The starting design was a nanobody modelled against a mostly helical face of a DsrE family protein from Salinimonas.

Target sequence: MARILVRFTQSPYQGSKAIDGVDFAMAATNYGHQVSALFEGNAVWMWQDDQHPPEGVKNLRKKLNALALFEVEPCYISRSAMSRLQVDIQSDQCVVIDSPGIVALLKQADHVVTF

Starting nanobody: QVQLQESGGGLVQAGGSLRLSCAASGNTFFIVETGWYRQAPGKERELVASIRRTNRTTYADSVKGRFTISRDNAKNTVYLQMNSLKPEDTAVYYCAAAVAEDDEDNDYKYVVFDYWGQGTQVTVSS

This is the structural model for those sequences.
Amino acid sequence: MARILVRFTQSPYQGSKAIDGVDFAMAATNYGHQVSALFEGNAVWMWQDDQHPPEGVKNLRKKLNALALFEVEPCYISRSAMSRLQVDIQSDQCVVIDSPGIVALLKQADHVVTF
Amino acid sequence: QVQLQESGGGLVQAGGSLRLSCAASGNTFFIVETGWYRQAPGKERELVASIRRTNRTTYADSVKGRFTISRDNAKNTVYLQMNSLKPEDTAVYYCAAAVAEDDEDNDYKYVVFDYWGQGTQVTVSS
Repeated sequence: MARILVRFTQSPYQGSKAIDGVDFAMAATNYGHQVSALFEGNAVWMWQDDQHPPEGVKNLRKKLNALALFEVEPCYISRSAMSRLQVDIQSDQCVVIDSPGIVALLKQADHVVTF
Repeated sequence: QVQLQESGGGLVQAGGSLRLSCAASGNTFFIVETGWYRQAPGKERELVASIRRTNRTTYADSVKGRFTISRDNAKNTVYLQMNSLKPEDTAVYYCAAAVAEDDEDNDYKYVVFDYWGQGTQVTVSS
């Protein structure tokens, strides 16, 4: 059993990295690892409600609901990123975390995988 | 769809052991929790043990310390090791799975133990 931190940095719908990160996190739990997620930079937009995906692309905010079901937890969201981008996330699925907390997460993880 | 097949039931003397197996097939990636339930004649079905995909386990108080649930992801199989069996453990044991189902909008939803096996009889004689 390893502690895996999946770190999201890219805007939703800008290529496939956000989707790939969610799929990776879900798959990693199937091997008994402790998997958590960190959303920083433009990835904080992934948690915004009422998204308008590009035509033919499934809603990424809804895909994030799978994280809790697959026991990817906690899901951390950067306070400084939310402030800078003026994004107000009101999901009880997220733990707001400051910069010292992020440093602690990075130090405690056995593996950090960035998307 | 998920299909579940139990095996390993039978007759055993009190104090003995049995190992039940639950083999899953179909869309097994979406299983988020697998559990063993039992039902004795005239009684309500009760949870015995469950295991989540992260290997977190839950046990009924009546079986703690005697039963162990485990899974083998490579075989898509969940096991219930039953030790120190008592006559009151006599029941039909059912394997059940809870899944996360994706709807057409990619909105994953938890489907509470909606898939069940046929059951396997465990009889513990004194």

With residues numbered sequentially along each chain, binder Phe29 in CDR1 and Ala100 and Tyr108 in CDR3 covered a hydrophobic patch formed by target Met26, Ala27, Ala66, Leu69 and Phe70. On one flank, CDR2 arginines paired with target Glu71 and Glu73; on the other, CDR3 aspartates paired with target Lys58 and Lys62. All structures and effects here came from computational prediction, not measurement.

The first candidate, p.Asn106Val, replaced a CDR3 asparagine that lay against target Lys58 and Lys63. It was predicted to bind less tightly than the start, which remained the working design. No reliable pose emerged, though a branched, nonpolar side chain may have suited these charged surroundings poorly.

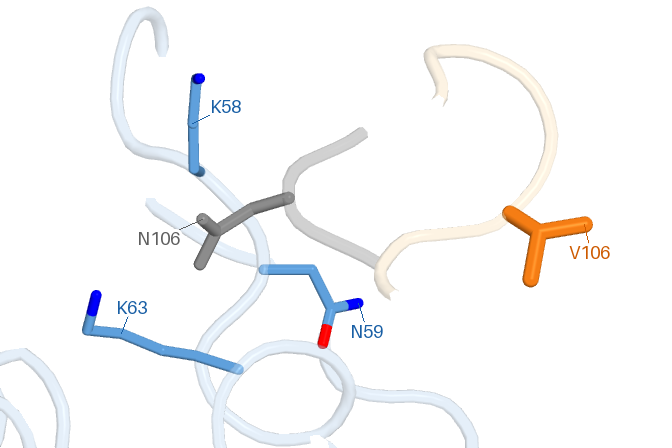
Mutation p.Asn106Val laid onto the earlier pose, with the old side chain gray, the new one orange, and target Lys58, Asn59 and Lys63 blue. Only one of the repeated predictions is pictured each time, with dashes for its possible hydrogen bonds; a bond that most other predictions lack is treated as absent in the text.

In CDR1, p.Phe29Tyr added a hydroxyl to the ring resting on target Met26, Ala27 and Phe70. With it applied, predicted binding went down. The tyrosine kept Met26 and Ala27 but lost Phe70, and binder Tyr108 left Met26, suggesting that the patch had little room for a polar tip here.

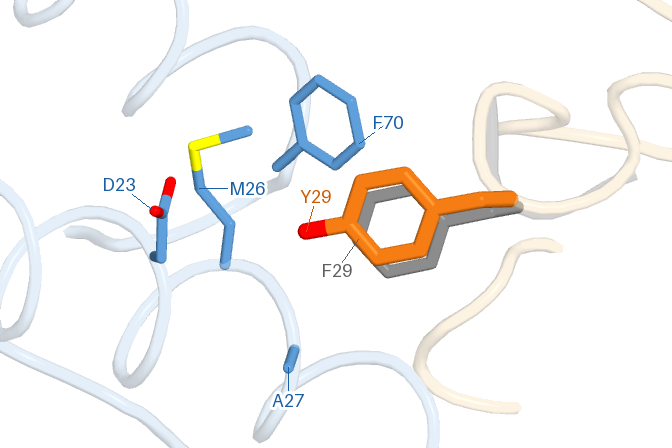
Mutation p.Phe29Tyr with target Asp23, Met26, Ala27 and Phe70.

Next, p.Asn55His altered a CDR2 residue that only grazed target Gly32. The change seemed to do nothing for predicted binding and was not kept. Histidine settled against Gly32, while binder Asp105 gained a hydrogen bond to the target Asn59 backbone and binder Asp107 lost one to target Asn65, possibly an even trade.

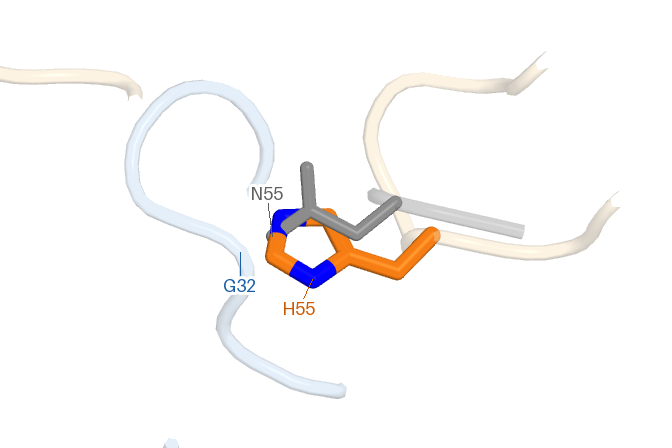
Mutation p.Asn55His beside target Gly32.

Candidate p.Arg56Tyr+p.Tyr108Leu replaced an arginine salt-bridged to target Glu71 and Glu73 and a ring covering target Met26, Ala66 and Phe70. The predicted advantage went to the working design. The variant's placement was uncertain, and the lost charge, the lost ring or both could have been responsible.

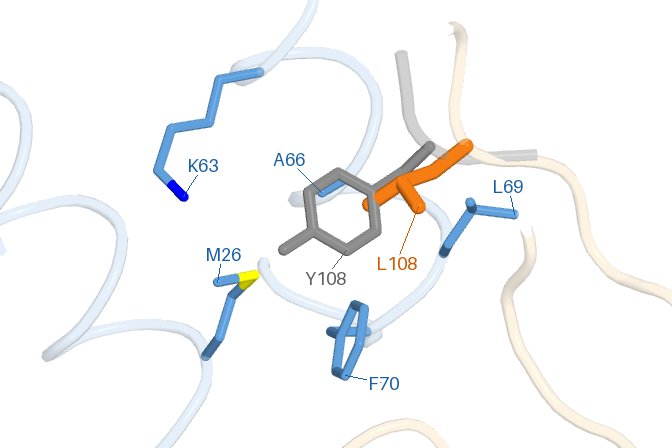
Mutation p.Tyr108Leu with target Met26, Ala66, Leu69 and Phe70.

Further along CDR3, p.Tyr110Leu exchanged a tyrosine that leaned on target Leu69. It gave an improved predicted affinity and entered the working design. Leucine scarcely reached Leu69, but binder Phe30 now met target Phe70, binder Asn106 met target Lys62, and binder Asp105 hydrogen-bonded to the target Asn59 backbone. Binder Asp107 lost its hold on target Lys62 and Asn65, as did binder Tyr108 on target Met26. The smaller side chain may have let the loops settle better overall.

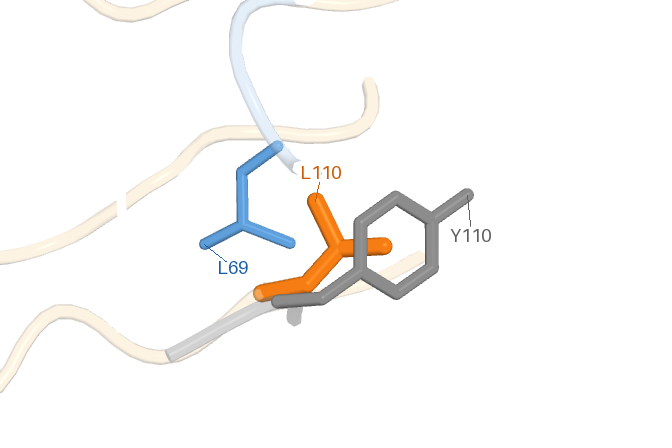
Mutation p.Tyr110Leu near target Leu69.

Candidate p.Arg52Tyr+p.Asn106Glu changed an arginine salt-bridged to target Glu71 and an asparagine that sat among target Lys58, Lys62 and Lys63, hydrogen-bonded to the Asn59 backbone. It was predicted to bind far less tightly than the working design. Tyrosine touched Glu71 without pairing charges, and glutamate only brushed Lys62. Binder Arg56 lost target Glu73, and binder Asp105 lost its bonds to Asn59 and Lys62, so both polar flanks probably suffered.

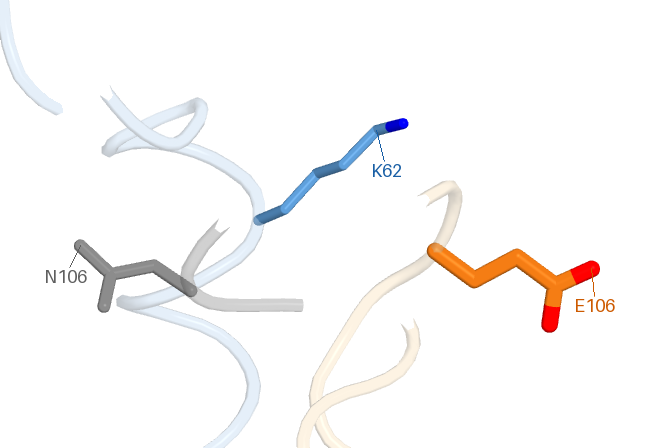
Mutation p.Asn106Glu near target Lys62, with the old binder laid onto the new pose.

Mutation p.Asp105Leu replaced the aspartate that bonded to the target Asn59 backbone and formed a salt bridge with target Lys62. Predicted binding fell. Leucine, with no charge to offer, hardly met Lys62. Neighbouring binder Asn106 lost Asn59 and Lys62, and binder Arg56 lost target Glu71, suggesting that the aspartate had steadied more than its own contacts.

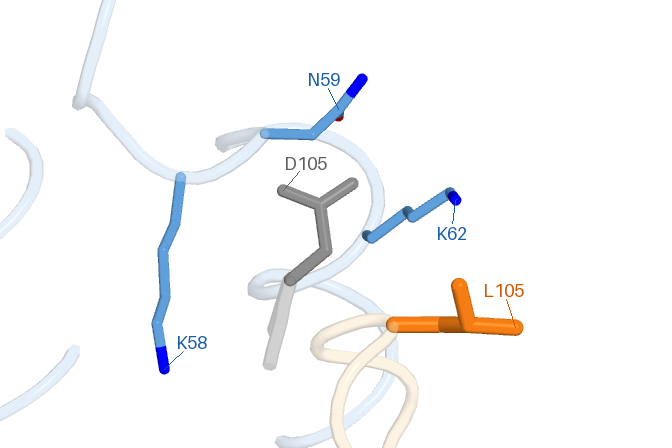
Mutation p.Asp105Leu with target Lys58, Asn59 and Lys62.

In CDR2, p.Thr54Lys+p.Arg56His altered a threonine hydrogen-bonded to target Glu71 and the arginine bridging to Glu71 and Glu73. The change seemed to hurt predicted binding. Lysine lay against Glu71 and bonded to its backbone, while histidine found no lasting partner. Relocating the positive charge apparently did not make up for the salt bridges.

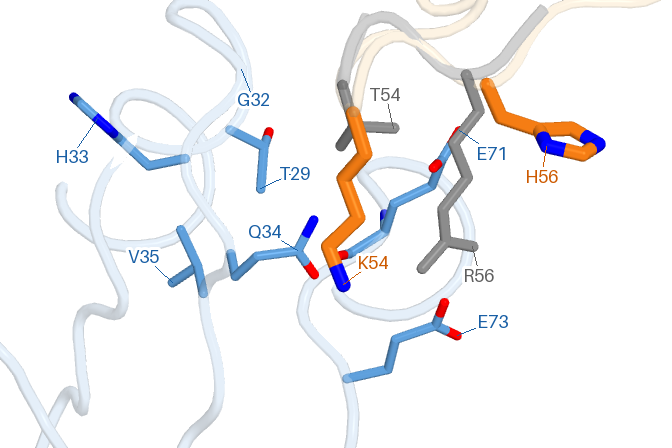
Mutations p.Thr54Lys+p.Arg56His with target residues including Thr29, Glu71 and Glu73.

Candidate p.Phe30Gly+p.Asn55Tyr removed a ring that touched target Phe70 and enlarged the residue grazing target Gly32. The predicted advantage went to the variant, which became the working design. Glycine kept only a trace of the Phe70 contact, while tyrosine lay across target Tyr31 and Gly32. Binder Ala100, Asp105 and Tyr108 gained contact with target Leu69, Lys58 and Met26 respectively; binder Val32 lost Phe70, and binder Arg56 lost target Glu73. The added aromatic surface was a plausible cause, but neither mutation was tested alone.

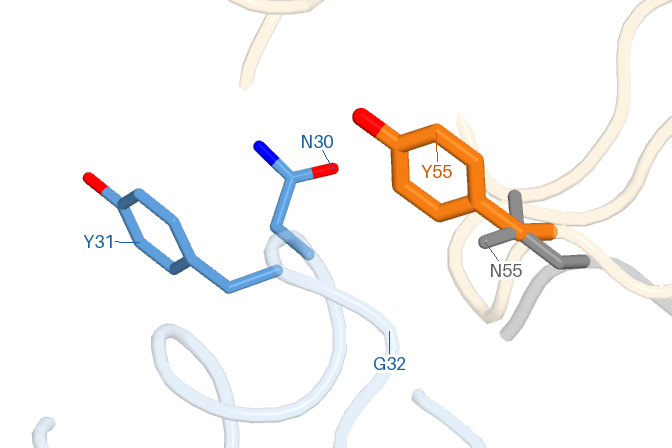
Mutation p.Asn55Tyr with target Asn30, Tyr31 and Gly32.

Mutation p.Arg53Tyr replaced a CDR2 arginine that hydrogen-bonded to target Thr29 and the Met26 backbone while lying along Thr29, Asn30 and Phe70. Predicted affinity was severely compromised. The variant had no dependable pose, but a rigid ring probably could not reproduce arginine's reach and hydrogen bonding.

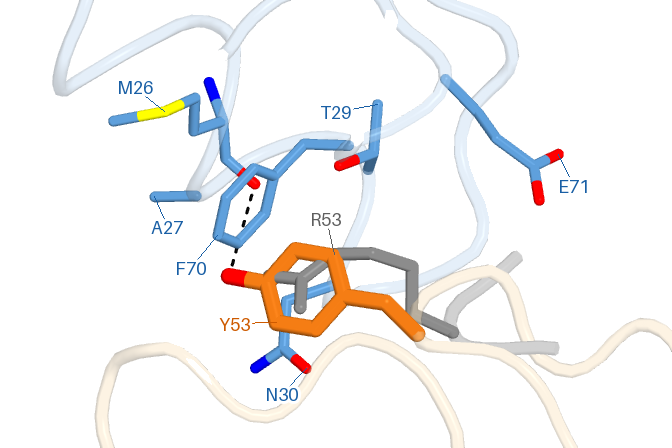
Mutation p.Arg53Tyr with target Met26, Thr29, Asn30 and Phe70.

Back in CDR3, p.Tyr108His changed the ring covering target Met26, Ala66 and Phe70. This variant was expected to bind far less tightly than the working design. Histidine made no stable contact. Binder Leu110 and Val112 reached target Ala66 and Leu69, but binder Ala100 lost Leu69, and binder Asp105 lost target Lys58 and its bond to Asn59. A smaller, more polar ring seemed unable to anchor the loop on the patch.

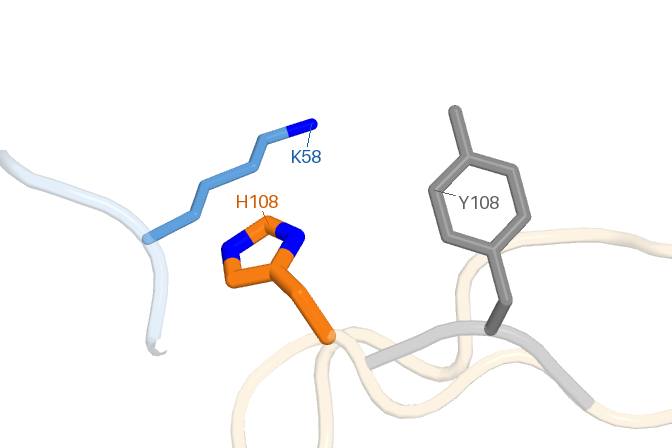
Mutation p.Tyr108His and target Lys58, with the old binder laid onto the new pose.

Candidate p.Tyr55Gly+p.Arg56Asp removed the ring on target Tyr31 and Gly32 and reversed the charge paired with target Glu71. With both applied, computed binding went down. Glycine held no contact, and aspartate sat close to the like-charged Glu71. Lost packing and repulsion could each have contributed.

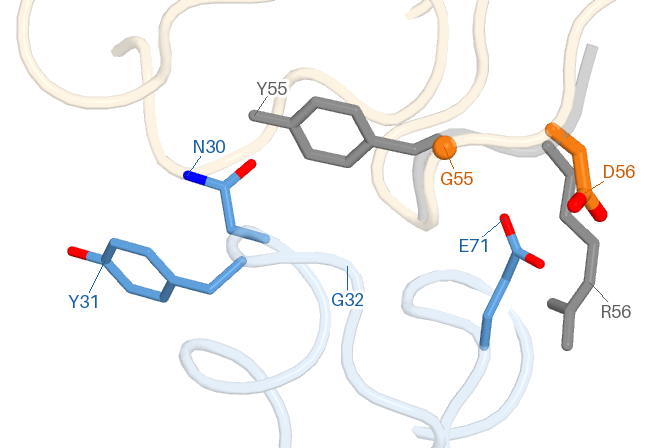
Mutations p.Tyr55Gly+p.Arg56Asp with target Asn30, Tyr31, Gly32 and Glu71.

Mutation p.Asp107Gly took away a side chain that only skimmed target Lys62. In the prediction, the change appeared to hurt. Glycine skimmed Lys62 too, but binder Asp105 traded its contacts with target Lys58 and Asn59 for a bond from its own backbone to Lys62. The cost was probably indirect, through loop shape.

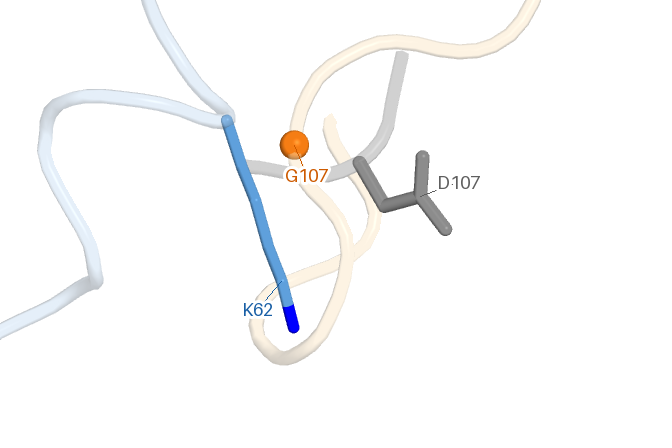
Mutation p.Asp107Gly near target Lys62.

In CDR1, p.Val32Thr put a hydroxyl on a residue in marginal contact with target Leu69 and Glu71. Predicted binding was a tie, and the working design stood. Threonine made the same light contacts, although binder Asp105 eased off target Lys58 and Asn59. A similar shape apparently sufficed here.

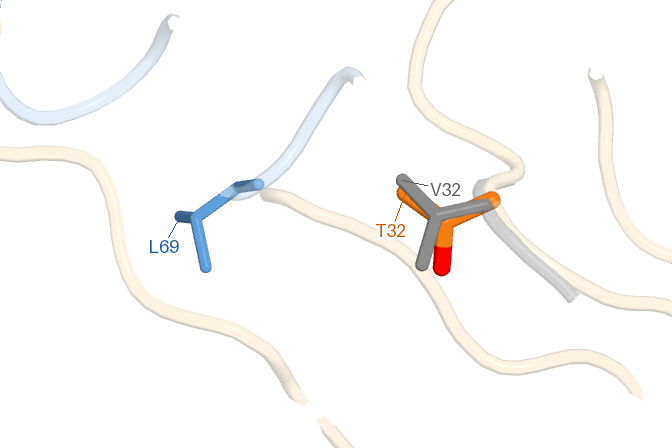
Mutation p.Val32Thr beside target Leu69.

Mutation p.Asp103Gly changed a CDR3 residue with no persistent target contact. It gave an improved computed affinity and was carried forward. Glycine made no lasting contact either, and binder Asp105 lost its packing against target Lys58, so the contacts did not explain the gain. Greater backbone freedom or less crowded negative charge may have helped.

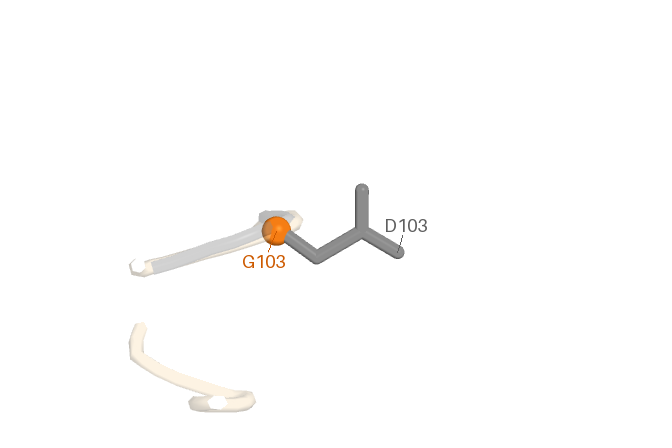
Mutation p.Asp103Gly, with no target residue close enough to draw.

Candidate p.Ala100Leu+p.Asp105Arg enlarged an alanine seated on target Leu69 and Phe70 and reversed the charge of the aspartate bonded to target Asn59 and Lys62. It was predicted to bind far less tightly than the working design. Without a trustworthy pose, crowding at the patch and repulsion from Lys62 remained only possible explanations.

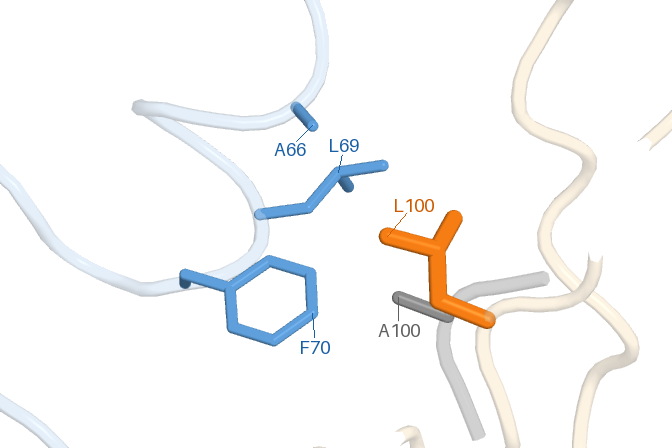
Mutation p.Ala100Leu with target Ala66, Leu69 and Phe70.

The best design carried p.Phe30Gly+p.Asn55Tyr+p.Asp103Gly+p.Tyr110Leu. Its interface was modelled with confidence, and its predicted binding was far better than that of the start.

Final nanobody: QVQLQESGGGLVQAGGSLRLSCAASGNTFGIVETGWYRQAPGKERELVASIRRTYRTTYADSVKGRFTISRDNAKNTVYLQMNSLKPEDTAVYYCAAAVAEDGEDNDYKLVVFDYWGQGTQVTVSS

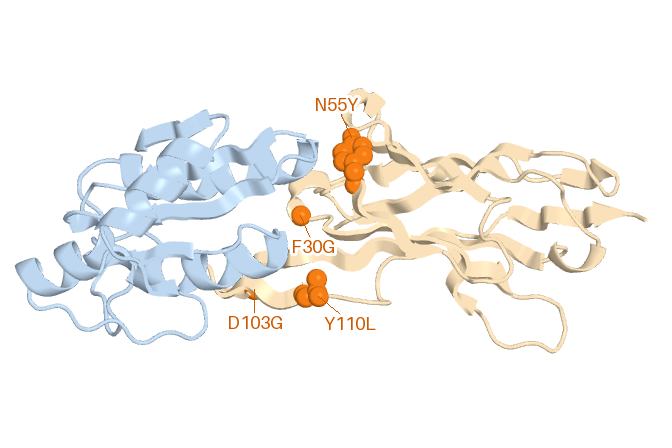
The final complex, with the target pale blue, the binder pale orange and side chains that differ from the start as orange spheres.

The predictions favored a hydrophobic centre between two charge-matched flanks. In the centre, binder Phe29, Tyr108 and a small Ala100 covered the patch around target Phe70, while binder Arg53 hydrogen-bonded to target Met26 and Thr29, and framework Arg71 to target Asn30. On the acidic flank, binder Arg52 and Thr54 held target Glu71. Arginine also seemed worth keeping at binder position 56, although it made no clear contact in the final model and was only replaced alongside other mutations. On the basic flank, binder Asp102, Asp105 and a neutral, polar Asn106 engaged the target lysines and the Asn59 backbone.

Predicted gains came at the binder's edges: leucine at 110, glycine at 103, and tyrosine at 55 together with glycine at 30. The predictions argued against a hydroxyl on Phe29, histidine at 108, tyrosine at 53, nonpolar residues at 105 or 106, glycine at 107, and combinations that removed or reversed the charges paired with either flank.